Researcher: The binder covers a largely helical surface, with exposed hydrophobic side chains among charged ones, on the response regulatory domain of the sensory transduction protein LytT from Oceanobacillus iheyensis.

The target sequence is: HIMIAEDERLAREELMYLLQQENDIILCPSAENGDQLLNLYQEYNPNVIFLDIHMPGINGIEVAKKIRNEFEDKDIIIIFTTAYESYGVQAFEIQATDYLLKPFSEERFKIAMNRIR

The starting minibinder, 77 residues long, is: QSEIERSQKAIKRFLRLSIRELRDIAAGKMNLSRKMKRILAASAELIIRIARMVPPDREIEELLREAERLIEKVKAL

A model of the two together, with the target as the first chain:
């Protein structure tokens, strides 16, 4: 079960398209902001989240901190997506599995998928 | 200090994972195109740039040198 949190429609649709090419996944409903992600997370219990750092409301780093600390979910796989390298240390500190610098190729996406398997 | 130590621990984890992957590529354990090798090298370079944002300890310095060496080896393949 994989969930996407991305506020930009085209970026979200591109990621959904790439994920739909994978045979071993189930897509949860997508979130467009951090608060929506937290609500959907609690409802659908995903085991992988592709999480945009820059979203309206609380940002992706803060969302991940809530999942790790408040919901105490140590096992969920978090893959950050972002246009910026500057959040990388924070992503590593919360034990993200991967950090995808936008724009990323289909080949880079496949590398990330192999790392979570 | 405690924050710095958490950052250093996290950086070491990601550097070790990158090094393991780069070693496998350099040893020919993965059948990858040149384009894929460059993408993996660029991914490792990003991890190095992020790691340099944190004050290094001796282990981080060693991991950075090894990662940089392996990246150059992979790019030459």
């Amino acid at each position: 079960h994989i969930m996407i949190a991305e506020d930009e429609r085209l970026a979200r649709e591109e990621l959904m398209y790439l994920l739909q090419q994978e045979n071993d996944i189930i897509l949860c409903p997508s979130a467009e902001n951090g608060d929506q992600l937290l609500n959907l997370y609690q409802e659908y219990n995903p085991n992988v989240i592709f999480l945009d750092i820059h979203m309206p409301g609380i940002n992706g780093i803060e969302v991940a901190k809530k999942i790790r600390n408040e919901f105490e979910d140590k096992d969920i796989i978090i893959i950050f997506t972002t246009a910026y390298e500057s959040y990388g240390v924070q992503a590593f500190e919360i034990q993200a599995t991967d950090y995808l610098l936008k724009p990323f190729s289909e080949e880079r996406f496949k590398i990330a998928m192999n790392r979570i398997r | 200090q405690s924050e710095i130590e958490r950052s250093q621990k996290a950086i070491k984890r990601f550097l070790r994972l990158s090094i393991r992957e780069l070693r496998d590529i350099a040893a020919g354990k993965m059948n990858l195109s040149r384009k894929m090798k460059r993408i993996l090298a660029a991914s490792a370079e990003l991890i190095i740039r992020i790691a340099r944002m944190v004050p290094p300890d001796r282990e981080i310095e060693e991991l950075l040198r090894e990662a940089e060496r392996l990246i150059e080896k992979v790019k030459a393949l």

How do they meet?

Modeller: All the structures and outcomes here are computed, and none has been checked by experiment. The binder's first helix lies against target Phe92 and Glu93 and reaches Arg115. Its second helix covers target Val89, Phe92, Tyr99, Leu101 and Ile111, and forms salt bridges to Glu85 and Glu107. This design begins as the current lead.

Researcher: The first trial gives the binder tyrosine in place of Ser7 and aspartate in place of Glu21. What happens?

Modeller: The pair is expected to reduce affinity. Ser7 hydrogen-bonds to target Glu93 and Glu21 forms a salt bridge with target Arg115, but the variant cannot be placed reliably. Tyrosine may be too bulky or aspartate too short; their effects cannot be separated.

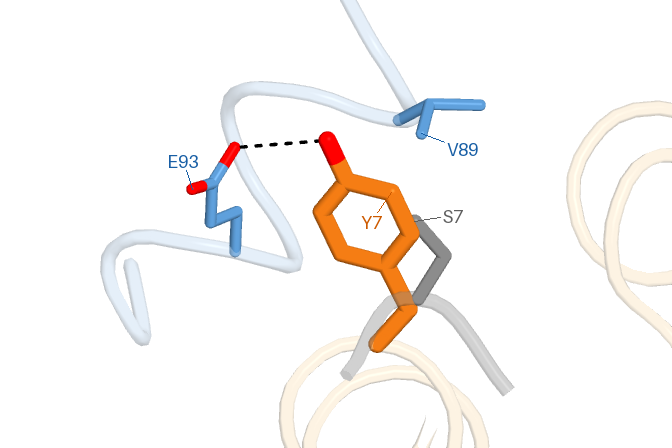
Tyrosine in place of binder Ser7 near target Val89 and Glu93, with the old side chain gray, the new one orange and target residues blue. Each close-up shows one of several predicted models, with close polar atoms joined by dashes; the text follows the consensus of the predictions, so the two can differ.

Researcher: What about arginine in place of Leu46, on the binder's second helix?

Modeller: The modelled interaction gets weaker. Leucine rests against target Glu85, Tyr99 and Leu101, whereas the arginine variant has no dependable binding arrangement. Despite the nearby glutamate, this spot probably suits a nonpolar side chain.

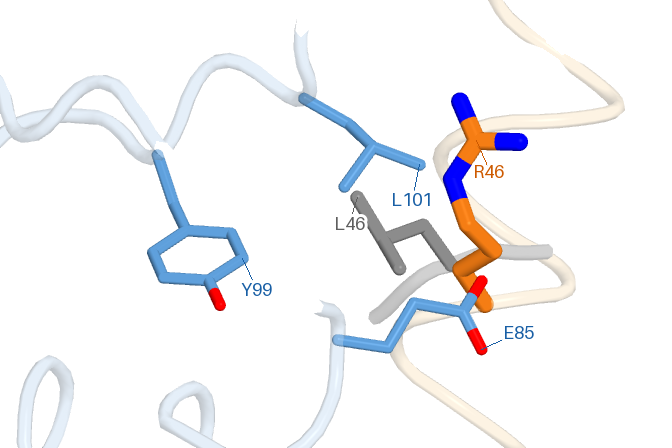
Arginine in place of binder Leu46, with target Glu85, Tyr99 and Leu101.

Researcher: And arginine in place of Ile47, together with leucine in place of Val54?

Modeller: That is predicted to destabilize the complex. Binder Ile47 touches target Phe92, and Val54, in a loop, touches target Val89. The new contacts are uncertain. Burying a charge could be costly, though the larger leucine may also contribute.

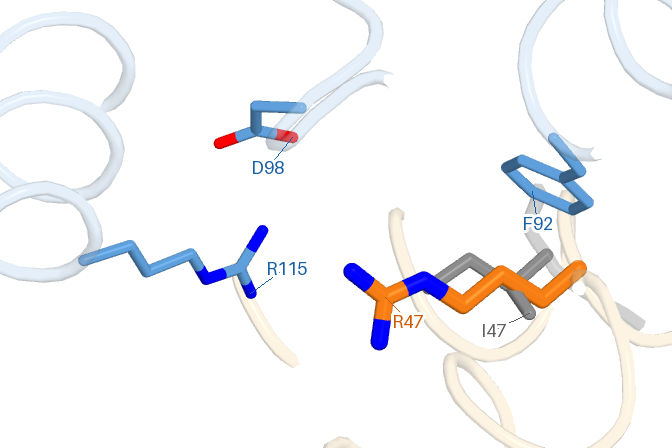
Arginine in place of binder Ile47, overlaid on the earlier design's pose, with target Phe92, Asp98 and Arg115.

Researcher: How does phenylalanine in place of Lys35 fare?

Modeller: Affinity is expected to fall. This second-helix lysine lies along target Glu107 and pairs with its charge. The variant's position is unresolved, but phenylalanine cannot form that salt bridge, which may explain the loss.

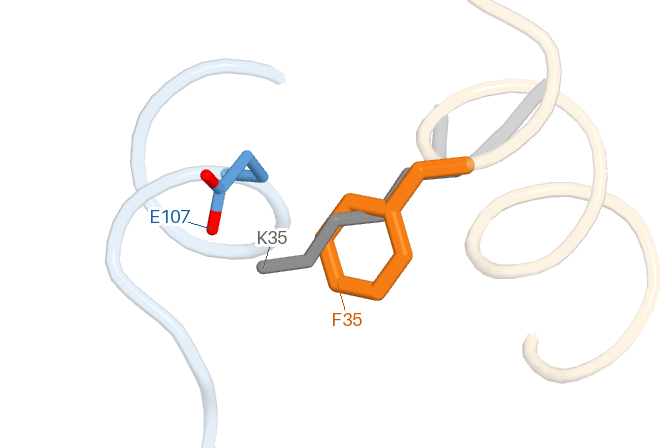
Phenylalanine in place of binder Lys35, beside target Glu107.

Researcher: What does histidine in place of Glu21 do?

Modeller: It weakens the modelled interaction, and no trustworthy placement emerges. Histidine lacks the negative charge that binder Glu21 offers target Arg115. Taken with the earlier aspartate variant, this suggests that charge, and perhaps reach, matters here.

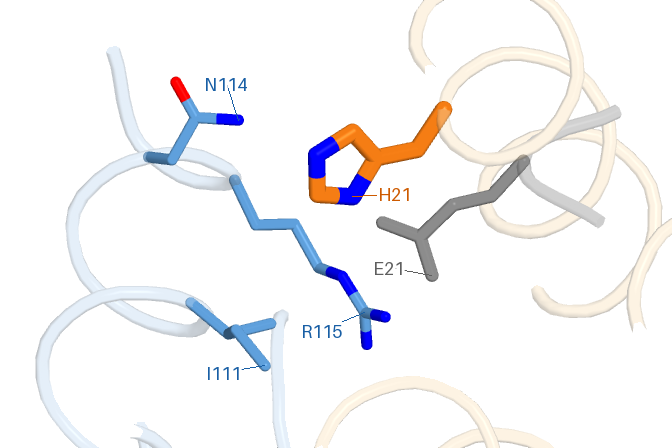
Histidine in place of binder Glu21, with target Ile111, Asn114 and Arg115.

Researcher: And glutamine in place of Glu3, near the binder's amino terminus?

Modeller: Predicted affinity is essentially unchanged. Either side chain only grazes target Glu93, so there seems little to gain or lose. The starting design remains the current lead.

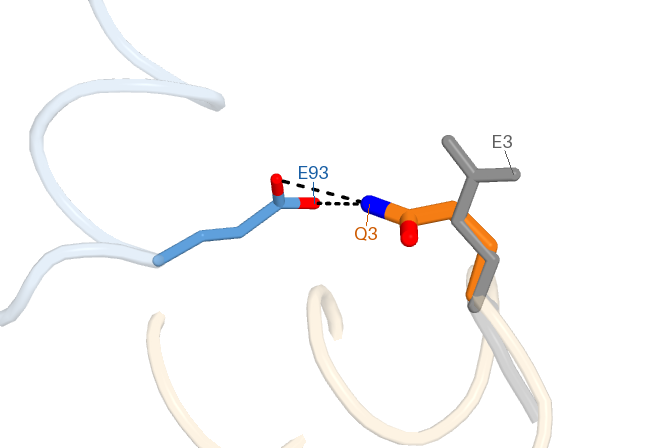
Glutamine in place of binder Glu3, near target Glu93.

Researcher: What follows from methionine in place of Ala10?

Modeller: The swap is predicted to destabilize the complex. Alanine sits against target Phe92 and Glu93; with methionine, the binder's placement becomes doubtful. A small side chain probably lets the first helix approach closely.

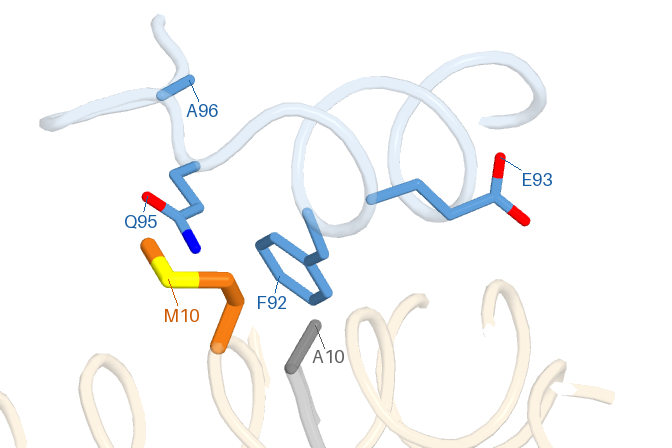
Methionine in place of binder Ala10, with target Phe92, Glu93, Gln95 and Ala96.

Researcher: A turn farther along, what about glutamine in place of Phe14?

Modeller: The modelled interaction gets stronger, and this becomes the current lead. Glutamine contacts target Phe92 as phenylalanine did, while binder Met53 loses its contact with target Val89. Those contacts do not explain the gain, but an aromatic ring appears unnecessary here.

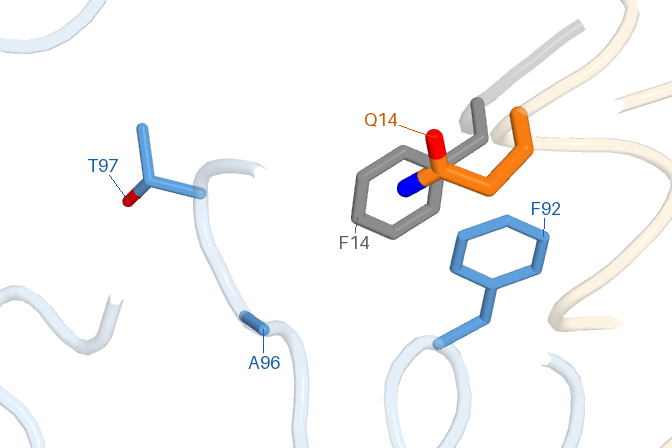
Glutamine in place of binder Phe14, with target Phe92, Ala96 and Thr97.

Researcher: Keeping Gln14, what happens with methionine in place of Lys35 and phenylalanine in place of Ile50?

Modeller: Together they are expected to reduce affinity sharply, leaving no reliable picture of the complex. Methionine gives up the charge that pairs with target Glu107. Binder Ile50 nestles among target Gly88, Val89, Phe92 and Tyr99, where a ring may not fit. Either swap could be responsible.

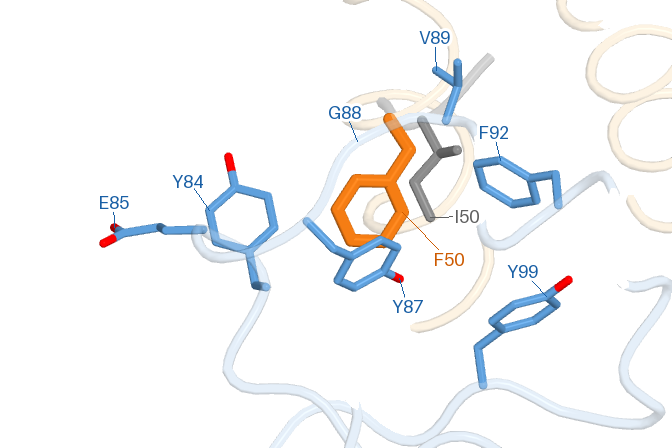
Phenylalanine in place of binder Ile50, with target residues including Gly88, Val89, Phe92 and Tyr99.

Researcher: How about isoleucine in place of Ser7?

Modeller: The modelled interaction gets much weaker. Serine's hydroxyl bonds to target Glu93, while the isoleucine variant settles into no convincing position. Replacing a hydrogen-bond donor with hydrocarbon beside a carboxylate is a plausible cause.

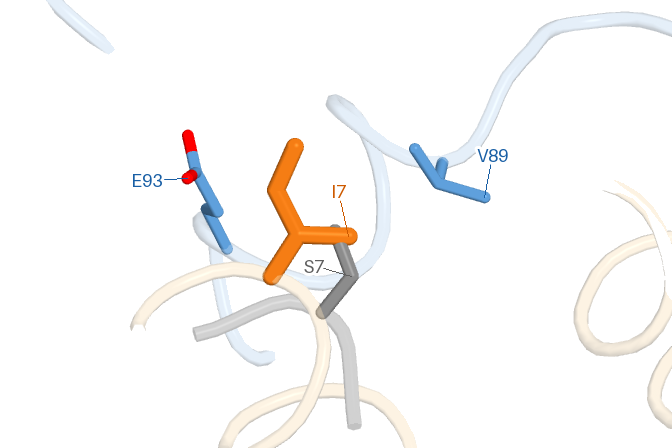
Isoleucine in place of binder Ser7, near target Val89 and Glu93.

Researcher: What comes of tyrosine in place of Leu40 with valine in place of Ile47?

Modeller: This pair is predicted to stabilize the complex, and both swaps join the current lead. Tyr40 preserves leucine's contact with target Ile111 and adds a hydrogen bond to target Asn114. The smaller Val47 still reaches target Phe92. The added bond is an appealing explanation, but neither swap appears alone.

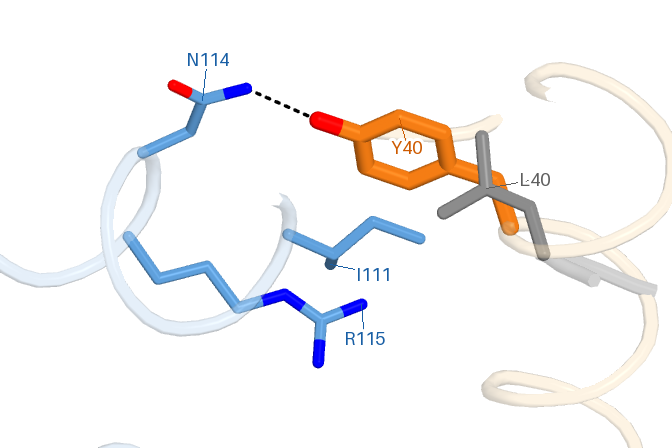
Tyrosine in place of binder Leu40, with target Ile111, Asn114 and Arg115.

Researcher: And proline in place of Glu3?

Modeller: It is expected to enhance affinity and is carried forward. Proline, like glutamate, has only marginal contact with target Glu93, so the interface offers no explanation. Since glutamine made no real difference, removing the charge seems insufficient; proline might instead help organize the start of the helix.

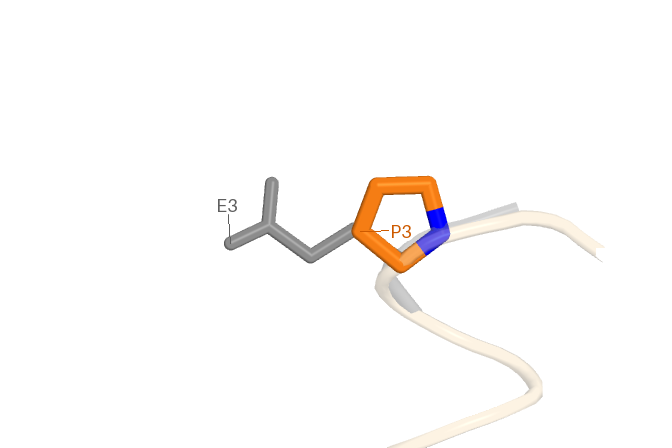
Proline in place of binder Glu3, with no target residue near enough to be drawn.

Researcher: What is the effect of leucine in place of Ile50?

Modeller: The complex is predicted to be less stable. Leucine retains target Gly88 and Phe92 but loses Val89 and Tyr99. Binder Ile11 and Val47 also lose target Phe92, and binder Arg13 loses target Gln95. Leucine and isoleucine are the same size, so the branching pattern seems to matter for seating both helices.

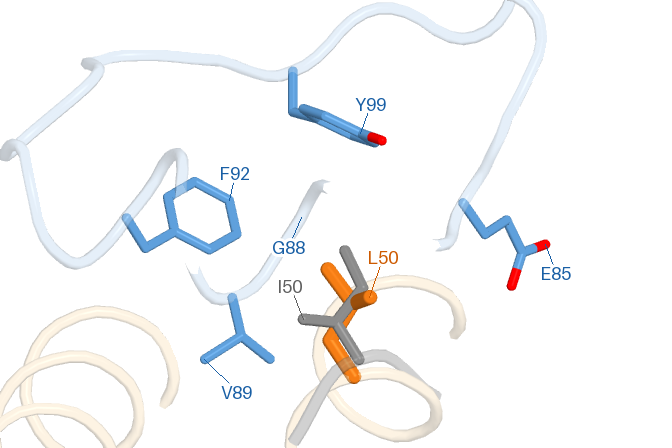
Leucine in place of binder Ile50, with target Glu85, Gly88, Val89, Phe92 and Tyr99.

Researcher: Suppose the binder has isoleucine in place of Ser7 and lysine in place of Gln14?

Modeller: That combination is expected to reduce affinity. Lys14 keeps the contact with target Phe92 and adds a hydrogen bond to the backbone of target Ala96. Ile7 touches target Val89 but cannot supply serine's bond to Glu93. Binder Arg6 and Ala10 also lose target Glu93, and binder Ile11 loses target Phe92. The earlier trial casts suspicion on isoleucine, while lysine's own effect is unknown.

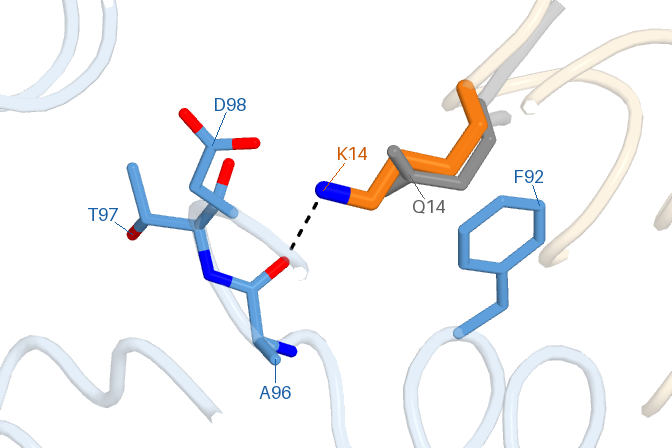
Lysine in place of binder Gln14, with target Phe92, Ala96, Thr97 and Asp98.

Researcher: What about arginine in place of Met53, late in the second helix?

Modeller: The modelled interaction stays about as strong, and the current lead keeps methionine. In that design Met53 lies against target Glu85 and Val89, whereas arginine only brushes them and Ser86. Attraction to the glutamate might offset the lost packing.

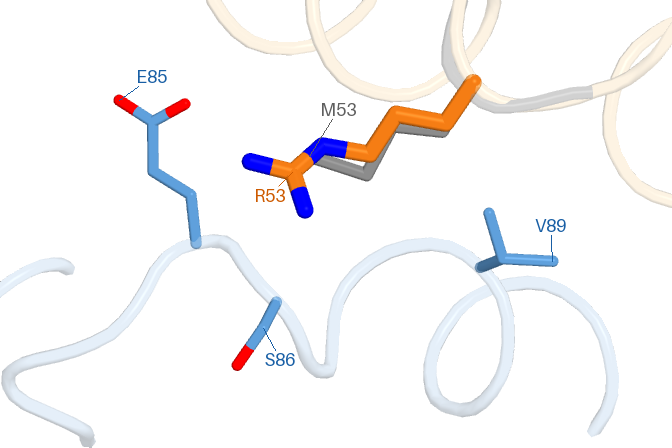
Arginine in place of binder Met53, with target Glu85, Ser86 and Val89.

Researcher: And valine in place of Ser7?

Modeller: Predicted affinity drops. Valine touches target Glu93 without serine's hydrogen bond, and binder Arg6 loses its contact with that glutamate. As with isoleucine, a nonpolar side chain seems a poor substitute for a small one bearing a hydroxyl.

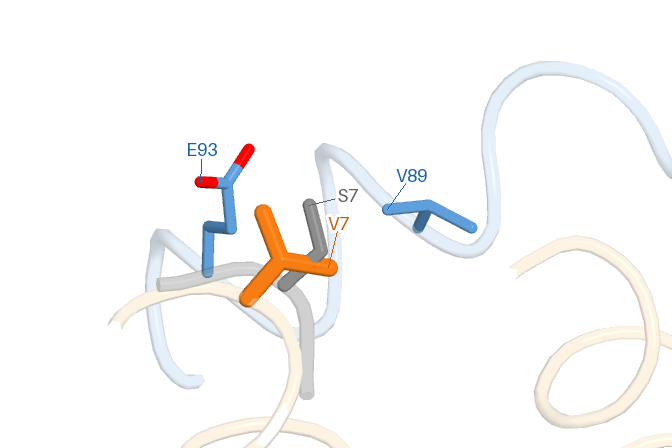
Valine in place of binder Ser7, near target Val89 and Glu93.

Researcher: Which design comes out best overall?

Modeller: The one with proline in place of Glu3, glutamine in place of Phe14, tyrosine in place of Leu40 and valine in place of Ile47. Its modelled interaction is far stronger than the starting design's, and its interface is predicted with confidence.

Its sequence is: QSPIERSQKAIKRQLRLSIRELRDIAAGKMNLSRKMKRIYAASAELVIRIARMVPPDREIEELLREAERLIEKVKAL

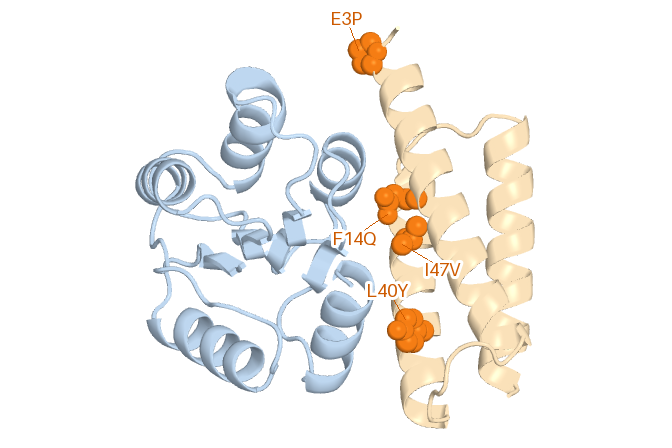
The whole final complex, with the target pale blue, the binder pale orange and side chains that differ from the start as orange spheres.

Researcher: What does this target want from a binder, then?

Modeller: The predictions favor a closely fitted hydrophobic center. Binder Ala10, Ile11, Val47 and Ile50 gather around target Phe92, with alanine preferred to methionine at position 10 and isoleucine to leucine at 50. Binder Leu46 covers target Leu101, binder Met53 and Val54 meet target Val89, and binder Met36, Ile39 and Tyr40 cover target Ile111.

Around that center they favor matched polar partners: a small hydrogen-bond donor, Ser7, for target Glu93; an acid, Glu21, for target Arg115; and a base, Lys35, for target Glu107. Binder Arg49 also pairs with target Glu85, and binder Ser43 bonds to target Arg115, though no trial varies them. Tyr40, which bonds to target Asn114, is favored in company with Val47. Binder Gln14 and Pro3 are favored for reasons the contacts leave open.

The predictions argue against bulky or nonpolar replacements for binder Ser7, against arginine at 46 and possibly 47, and against giving up the salt bridges at 21 and 35. Binder position 53 appears more forgiving, while at 10 and 50 even another hydrophobic side chain can lower predicted affinity if its size or shape differs.